The target is a DNA-binding protein.

Target sequence: MSSKSNWPGHTPLPKGLAAPARRALAHEGIETLEQLAEFGEVELTKLHGMGPVALAQLEDAMEESGISYGTG

Starting nanobody, numbered sequentially along the chain: EVQLVESGGGLVQPGGSLRLSCAASGSTIIIYLSAWYRQAPGKGRELVAGITRGGRTKYADSVKGRFTISRDNAKNTLYLQMNSLRPEDTAVYYCAFAGALEPGAPLRDYWGQGTLVTVSS

Folding the sequences together gives this model.
Amino acid sequence: MSSKSNWPGHTPLPKGLAAPARRALAHEGIETLEQLAEFGEVELTKLHGMGPVALAQLEDAMEESGISYGTG
Amino acid sequence: EVQLVESGGGLVQPGGSLRLSCAASGSTIIIYLSAWYRQAPGKGRELVAGITRGGRTKYADSVKGRFTISRDNAKNTLYLQMNSLRPEDTAVYYCAFAGALEPGAPLRDYWGQGTLVTVSS
């Protein structure tokens, strides 16, 4: 397989994400939207600290970046 | 000031149904995401269902196929239809919004006071 171009697959989490949500994602080792997508939407909904604003910010960021949760 | 008021909770037998409602009063808010959370005794608050401004819905695995979140934009009211209720659904249910008082204002969490749902055999 020929090598592919190095694409930046590291879209940062949205700025201004509420602190409880930032801490919850950091505890899981999630620093990018790509990592969030691999983690999964179902697993995200189980995290403590995911309040309505955090969910709205993440939803908007995922849509804007064209990134979807893997298993949907 | 924005105040969220839940209603529709109560005691119900397993297999029964309830419909929760949540109305916002006071200042008008622009709602970006609406959600129901629940908290059982001794547990943390968990997301049950959410609906985005664009209408995309999210559900906890434990309630998929049994619960339906919906909203009436004209009445600014959020609903949760709960069917096939189980004892493990027993919790205080909270409505919550991500909202802003005006365009461009910071988003804030708005939470109701909660309504108790008890599912008892």

All structures and outcomes described here are computed predictions, plausible but not verified by measurement.

## Trial 1: position 58

Changing lysine 58 to asparagine in the binder's CDR2 gives a complex predicted to be about as tight as the starting one. The lysine forms salt bridges with target Glu41 and Glu59, whereas the asparagine hydrogen-bonds to Glu41 and still rests against it. This neutral contact apparently compensates for the lost charge pairs. The starting sequence remains the working design.

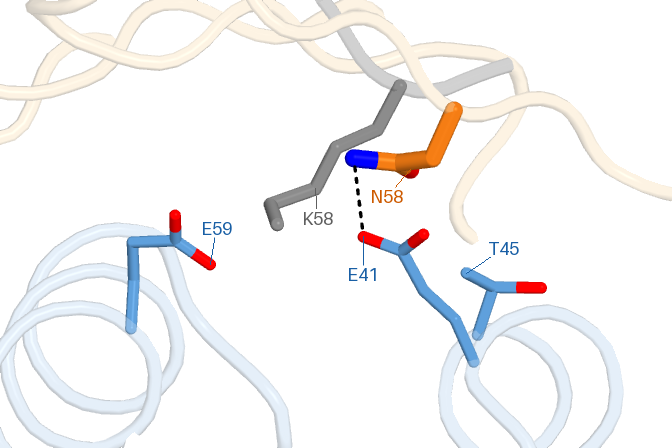
Lysine 58 (gray) to asparagine (orange), with target Glu41, Thr45 and Glu59 (blue). Each close-up shows one of several predicted models, with close polar atoms joined by dashes; the text goes by what most predictions agree on, which may be fewer bonds.

## Trial 2: position 33

For leucine 33 to glutamate, in CDR1, the model predicts impaired binding. The leucine lies against target Pro52, Leu55 and Ala56, and the variant cannot be placed reliably on the target. Burying a carboxylate on this nonpolar patch is probably costly.

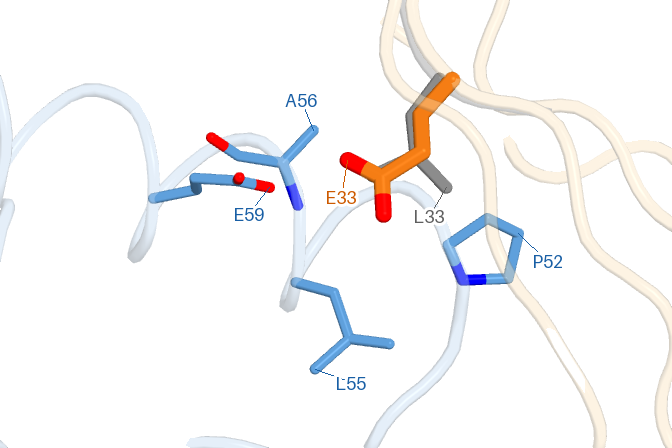
Leucine 33 to glutamate, with target Pro52, Leu55, Ala56 and Glu59.

## Trial 3: position 33

On changing leucine 33 to isoleucine, predicted affinity falls. No well-defined binding mode replaces the leucine's fit against target Pro52, Leu55 and Ala56. Isoleucine is similarly hydrophobic but branches closer to the backbone, which suggests that shape matters here.

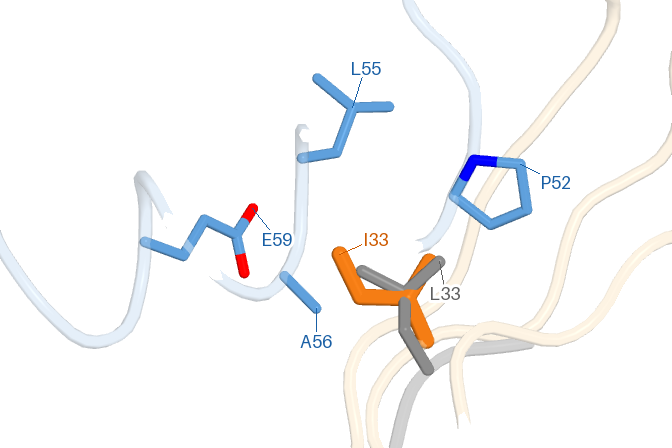
Leucine 33 to isoleucine, with target Pro52, Leu55, Ala56 and Glu59.

## Trial 4: position 56

Between the working design and the arginine 56 to leucine variant, the better predicted binder is the working design. This CDR2 arginine forms salt bridges with target Glu41 and Glu59. Leucine cannot pair with either carboxylate, which may be why the variant's placement is uncertain.

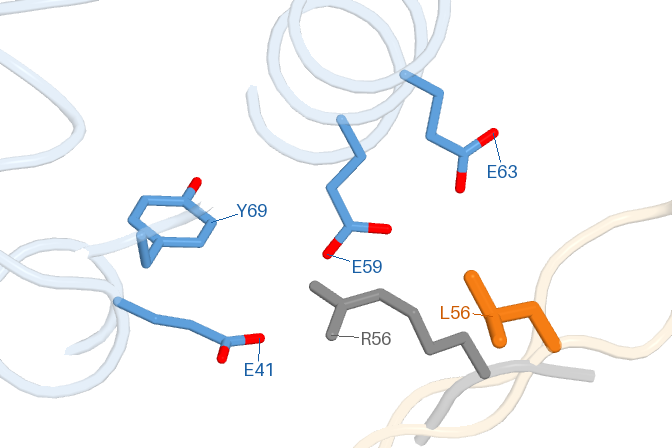
Arginine 56 to leucine, with target Glu41, Glu59, Glu63 and Tyr69.

## Trial 5: position 109

The computed affinity of the aspartate 109 to tryptophan variant decreases. The aspartate, in CDR3, touches target Pro52 and Val53 and hydrogen-bonds to the Val53 backbone. The variant has no dependable modelled complex, perhaps because the bulky indole cannot reproduce that close polar contact.

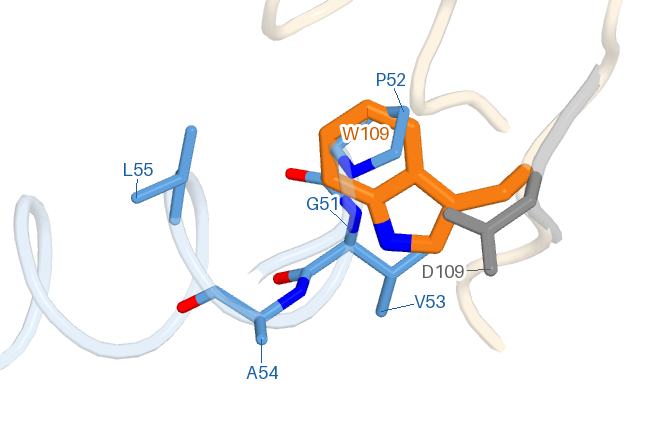
Aspartate 109 to tryptophan, overlaid on the working design's pose, with target Gly51 through Leu55.

## Trial 6: position 56

The arginine 56 to tyrosine variant is predicted to bind less tightly than the working design. Its orientation on the target is unresolved. Tyrosine can donate a hydrogen bond but, like leucine, cannot form salt bridges with target Glu41 and Glu59, so positive charge is the likely requirement.

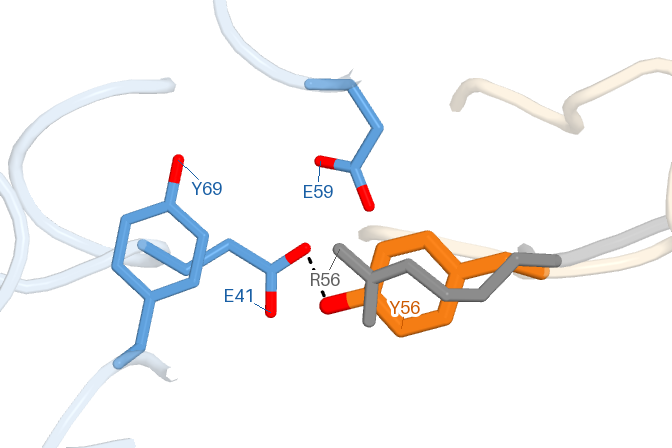
Arginine 56 to tyrosine, with target Glu41, Glu59 and Tyr69.

## Trial 7: position 33

Modelling leucine 33 to arginine indicates impaired binding. The leucine's contacts with target Pro52, Leu55 and Ala56 give way to an uncertain arrangement. Together with the glutamate result, this suggests that the patch suits neither charge.

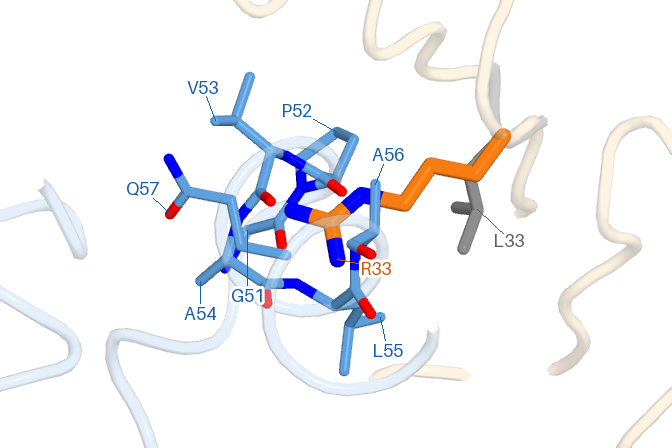
Leucine 33 to arginine, overlaid on the working design's pose, with target Gly51 through Gln57.

## Trial 8: position 107

When leucine 107 to phenylalanine is introduced into CDR3, expected affinity falls. The leucine sits against target Val53, while the variant finds no convincing fit. The larger, rigid ring may be hard to accommodate beside the valine.

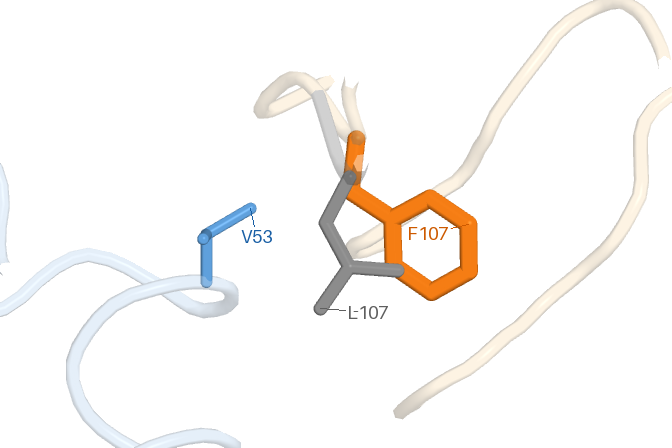
Leucine 107 to phenylalanine, with target Val53.

## Trial 9: position 33

Of the working design and the leucine 33 to tyrosine variant, the model favors the working design. The tyrosine's contacts cannot be assigned with confidence, but its ring may be too large for the space beside target Pro52, Leu55 and Ala56. All the replacements tried point to a preference for leucine's particular nonpolar shape.

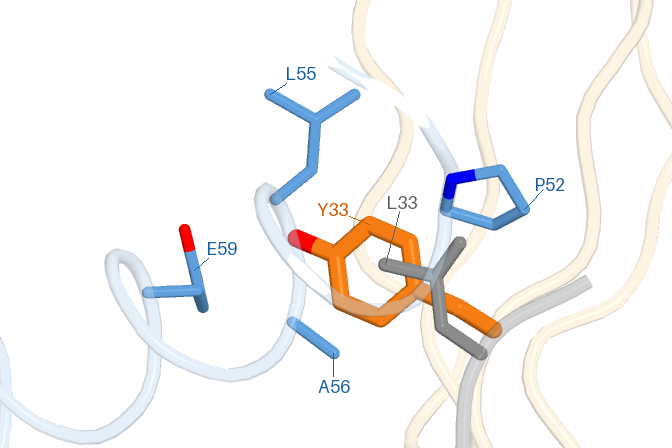
Leucine 33 to tyrosine, with target Pro52, Leu55, Ala56 and Glu59.

## Trial 10: position 108

The predicted affinity of the arginine 108 to lysine variant is roughly maintained. Both side chains only graze target Val53 from CDR3, and both are positive, so the exchange probably alters little. The working design keeps its arginine.

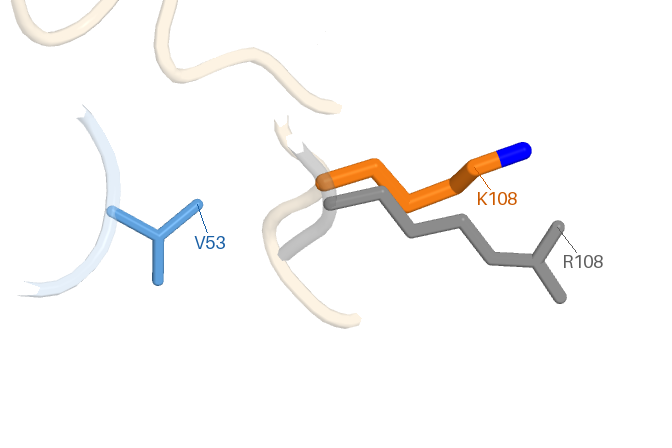
Arginine 108 to lysine, with target Val53.

## Trial 11: position 98

With alanine 98 to tyrosine, in CDR3, the modelled complex is weaker than that of the working design. The small alanine fits against target Pro52 and Val53. A tyrosine ring plausibly crowds them, although the variant's geometry is too uncertain to show this.

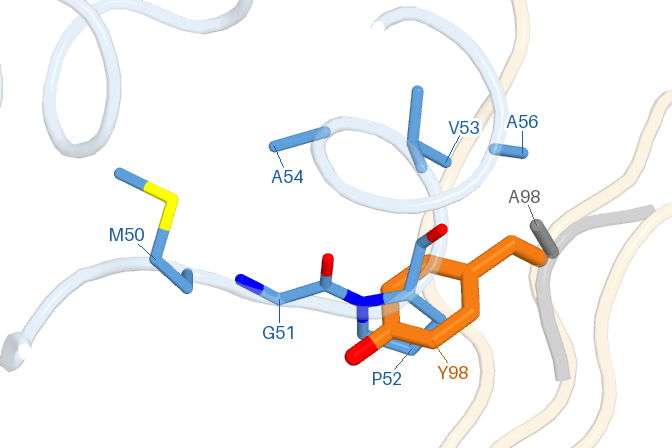
Alanine 98 to tyrosine, overlaid on the working design's pose, with target residues including Pro52 and Val53.

## Trial 12: position 109

The prediction for aspartate 109 to isoleucine is impaired binding. No reliable complex emerges. Isoleucine might seem suited to target Pro52 and Val53, but its side chain cannot take over the hydrogen bond to the Val53 backbone, a possible reason for the decline.

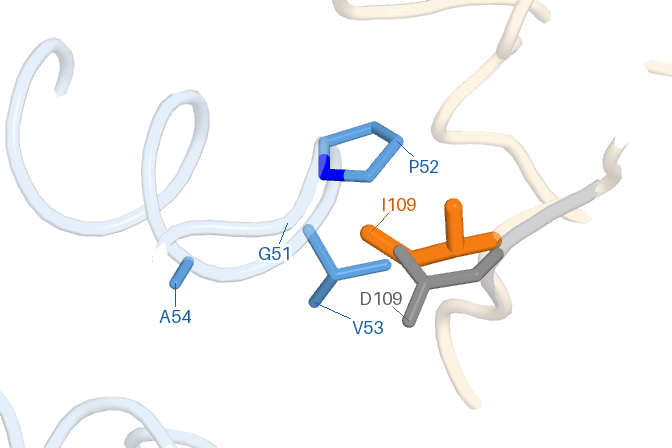
Aspartate 109 to isoleucine, overlaid on the working design's pose, with target Gly51 through Ala54.

## Trial 13: position 109

On changing aspartate 109 to phenylalanine, computed affinity falls. The fit against target Pro52 and Val53 again becomes uncertain. As with tryptophan and isoleucine, hydrophobic bulk seems a poor substitute for a small polar group.

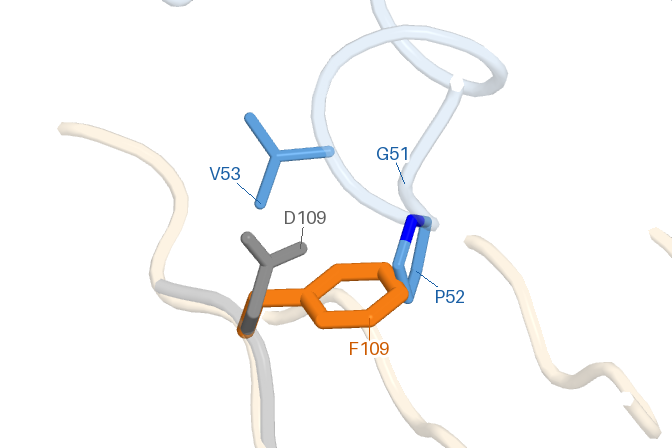
Aspartate 109 to phenylalanine, overlaid on the working design's pose, with target Gly51, Pro52 and Val53.

## Trial 14: position 30

Between the working design and the isoleucine 30 to serine variant, the better predicted binder is the variant. Neither residue at this CDR1 position touches the target consistently, so the contacts do not explain the gain. Ser30 is carried forward.

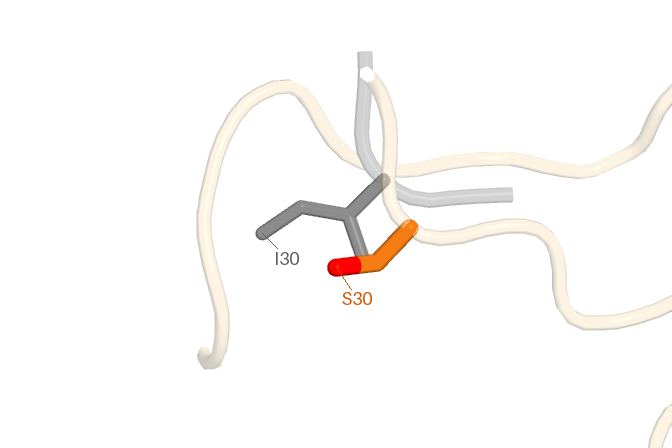
Isoleucine 30 to serine, with no target residue near enough to be drawn.

## Trial 15: position 108

The predicted affinity of the arginine 108 to glutamate variant decreases sharply. The arginine only brushes target Val53, too slight a contact to explain why the variant has no settled placement. Since lysine is tolerated, charge reversal is a possible cause. The substitution is not kept.

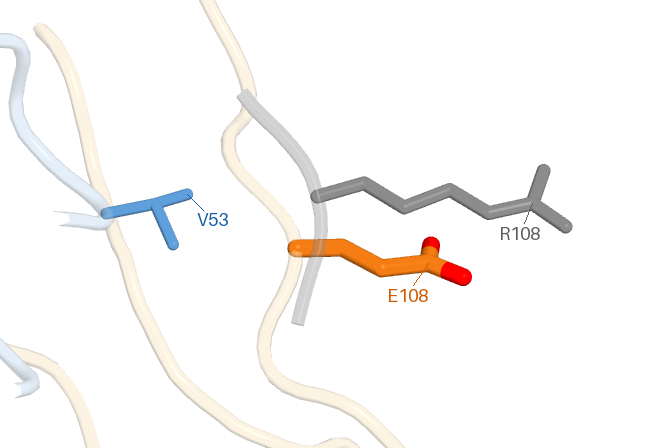
Arginine 108 to glutamate, with target Val53.

## Trial 16: position 52

Changing threonine 52 to tyrosine in the binder's CDR2 gives a complex predicted to be far tighter than that of the working design. The threonine touches only target Glu59. The tyrosine lies along the target helix over Leu55, Ala56 and Glu59, and also hydrogen-bonds to Glu41.

A ring that covers more helical surface while offering a hydroxyl to a carboxylate probably accounts for the gain, which comes even though binder Lys58 loses its salt bridges to target Glu41 and Glu59. Tyr52 joins Ser30 in the working design.

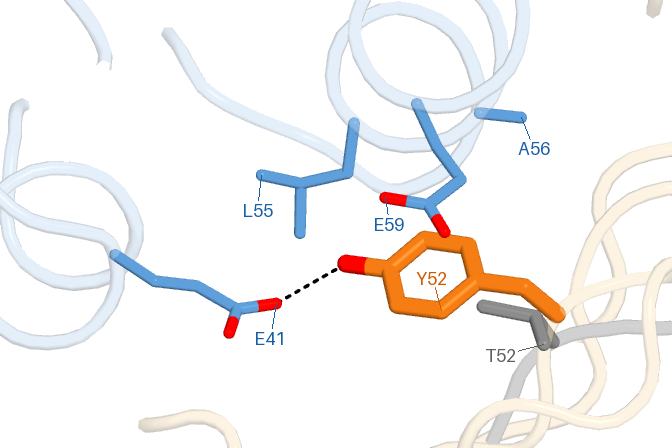
Threonine 52 to tyrosine, with target Glu41, Leu55, Ala56 and Glu59.

## Trial 17: position 107

For leucine 107 to phenylalanine, now alongside Ser30 and Tyr52, the model predicts severely impaired binding. The leucine touches only target Val53, whereas the ring also reaches Ala56 and Gln57. However, binder Tyr52 loses its contact with target Leu55, suggesting that the added bulk disturbs the fit elsewhere. Leu107 is retained.

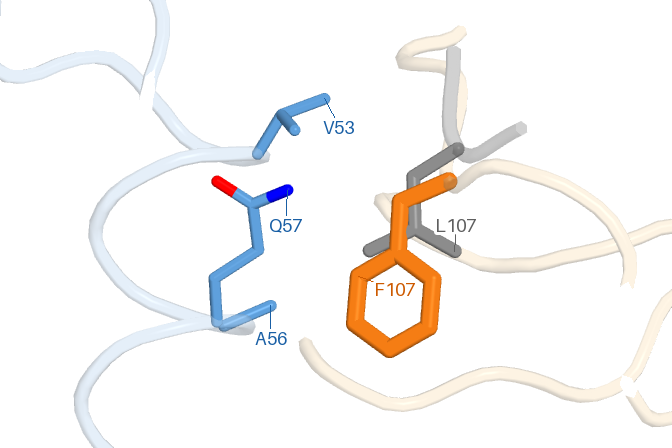
Leucine 107 to phenylalanine, with target Val53, Ala56 and Gln57.

## Trial 18: position 58

When lysine 58 to histidine is introduced, predicted affinity rises. The lysine, already without its salt bridges, merely rests against target Glu41 and Val42. Histidine keeps those contacts, hydrogen-bonds to Glu41 and reaches Thr45. Elsewhere, binder Tyr32 now meets target Asp60, and binder Arg56 meets target Tyr69.

Asparagine also hydrogen-bonds to Glu41 but brings no gain, so the broader packing may be what helps, although the two are tested in different backgrounds. His58 is carried forward.

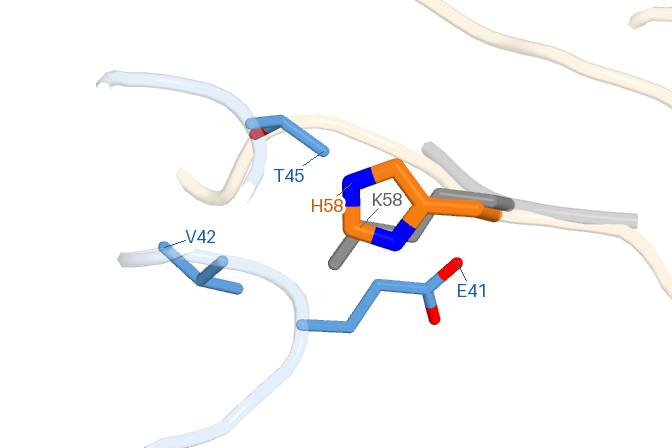
Lysine 58 to histidine, with target Glu41, Val42 and Thr45.

## Trial 19: position 107

Of the working design and the leucine 107 to aspartate variant, the working design is by far the better predicted binder. The leucine makes a nonpolar contact with target Val53, and the variant cannot be positioned reliably. Aspartate is probably too short and polar for this contact, just as phenylalanine appears too bulky.

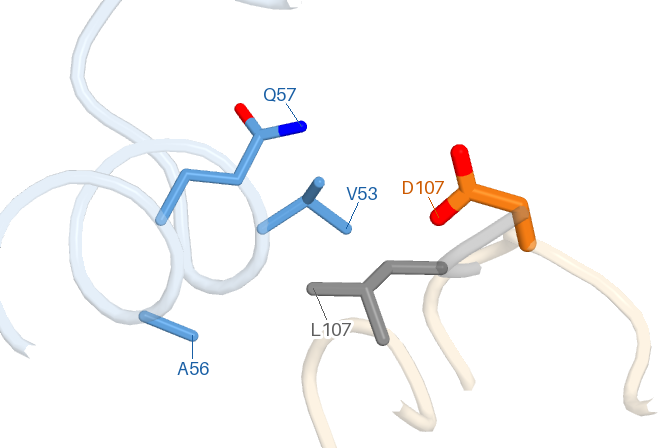
Leucine 107 to aspartate, overlaid on the working design's pose, with target Val53, Ala56 and Gln57.

## Final design and target preferences

The best design combines isoleucine 30 to serine, threonine 52 to tyrosine and lysine 58 to histidine, and is predicted to bind far better than the starting nanobody.

Final sequence: EVQLVESGGGLVQPGGSLRLSCAASGSTISIYLSAWYRQAPGKGRELVAGIYRGGRTHYADSVKGRFTISRDNAKNTLYLQMNSLRPEDTAVYYCAFAGALEPGAPLRDYWGQGTLVTVSS

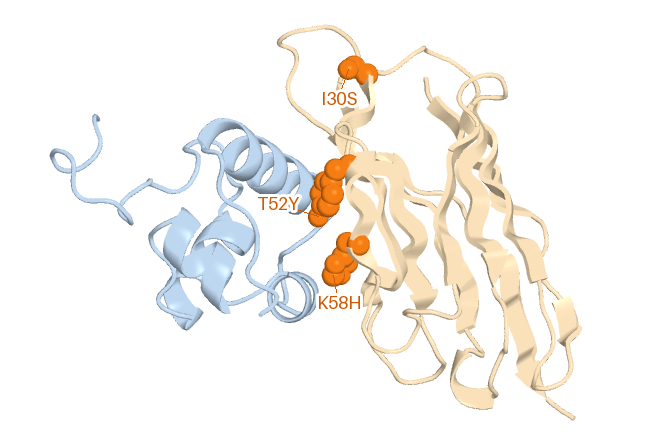
The final complex, with the target in pale blue, the binder in pale orange and the substituted side chains as orange spheres.

The predictions favor a close, modestly sized fit around target Pro52, Val53 and Leu55. Binder Leu33, Ala98, Leu107 and Asp109 supply it, together with framework Tyr37 and Trp111. Leucine is preferred at 33 and 107, a small residue at 98, and aspartate over hydrophobic residues at 109, although its hydrogen bond to the target backbone is absent from the final model.

Around the target's acidic residues, the predictions favor positive charge and hydrogen-bonding rings. In the final model, binder Arg56 pairs with target Glu41 and Glu59, and binder Arg53, which is not varied, pairs with target Asp60. Binder Tyr52 and His58 each combine packing against a helix with a hydrogen bond to target Glu41. Away from the contacts, serine is preferred to isoleucine at binder position 30.

The substitutions to avoid in the binder, on these predictions, are a charged or differently shaped residue at 33, an uncharged one at 56, added bulk at 98, 107 or 109, and a negative charge at 107 or 108.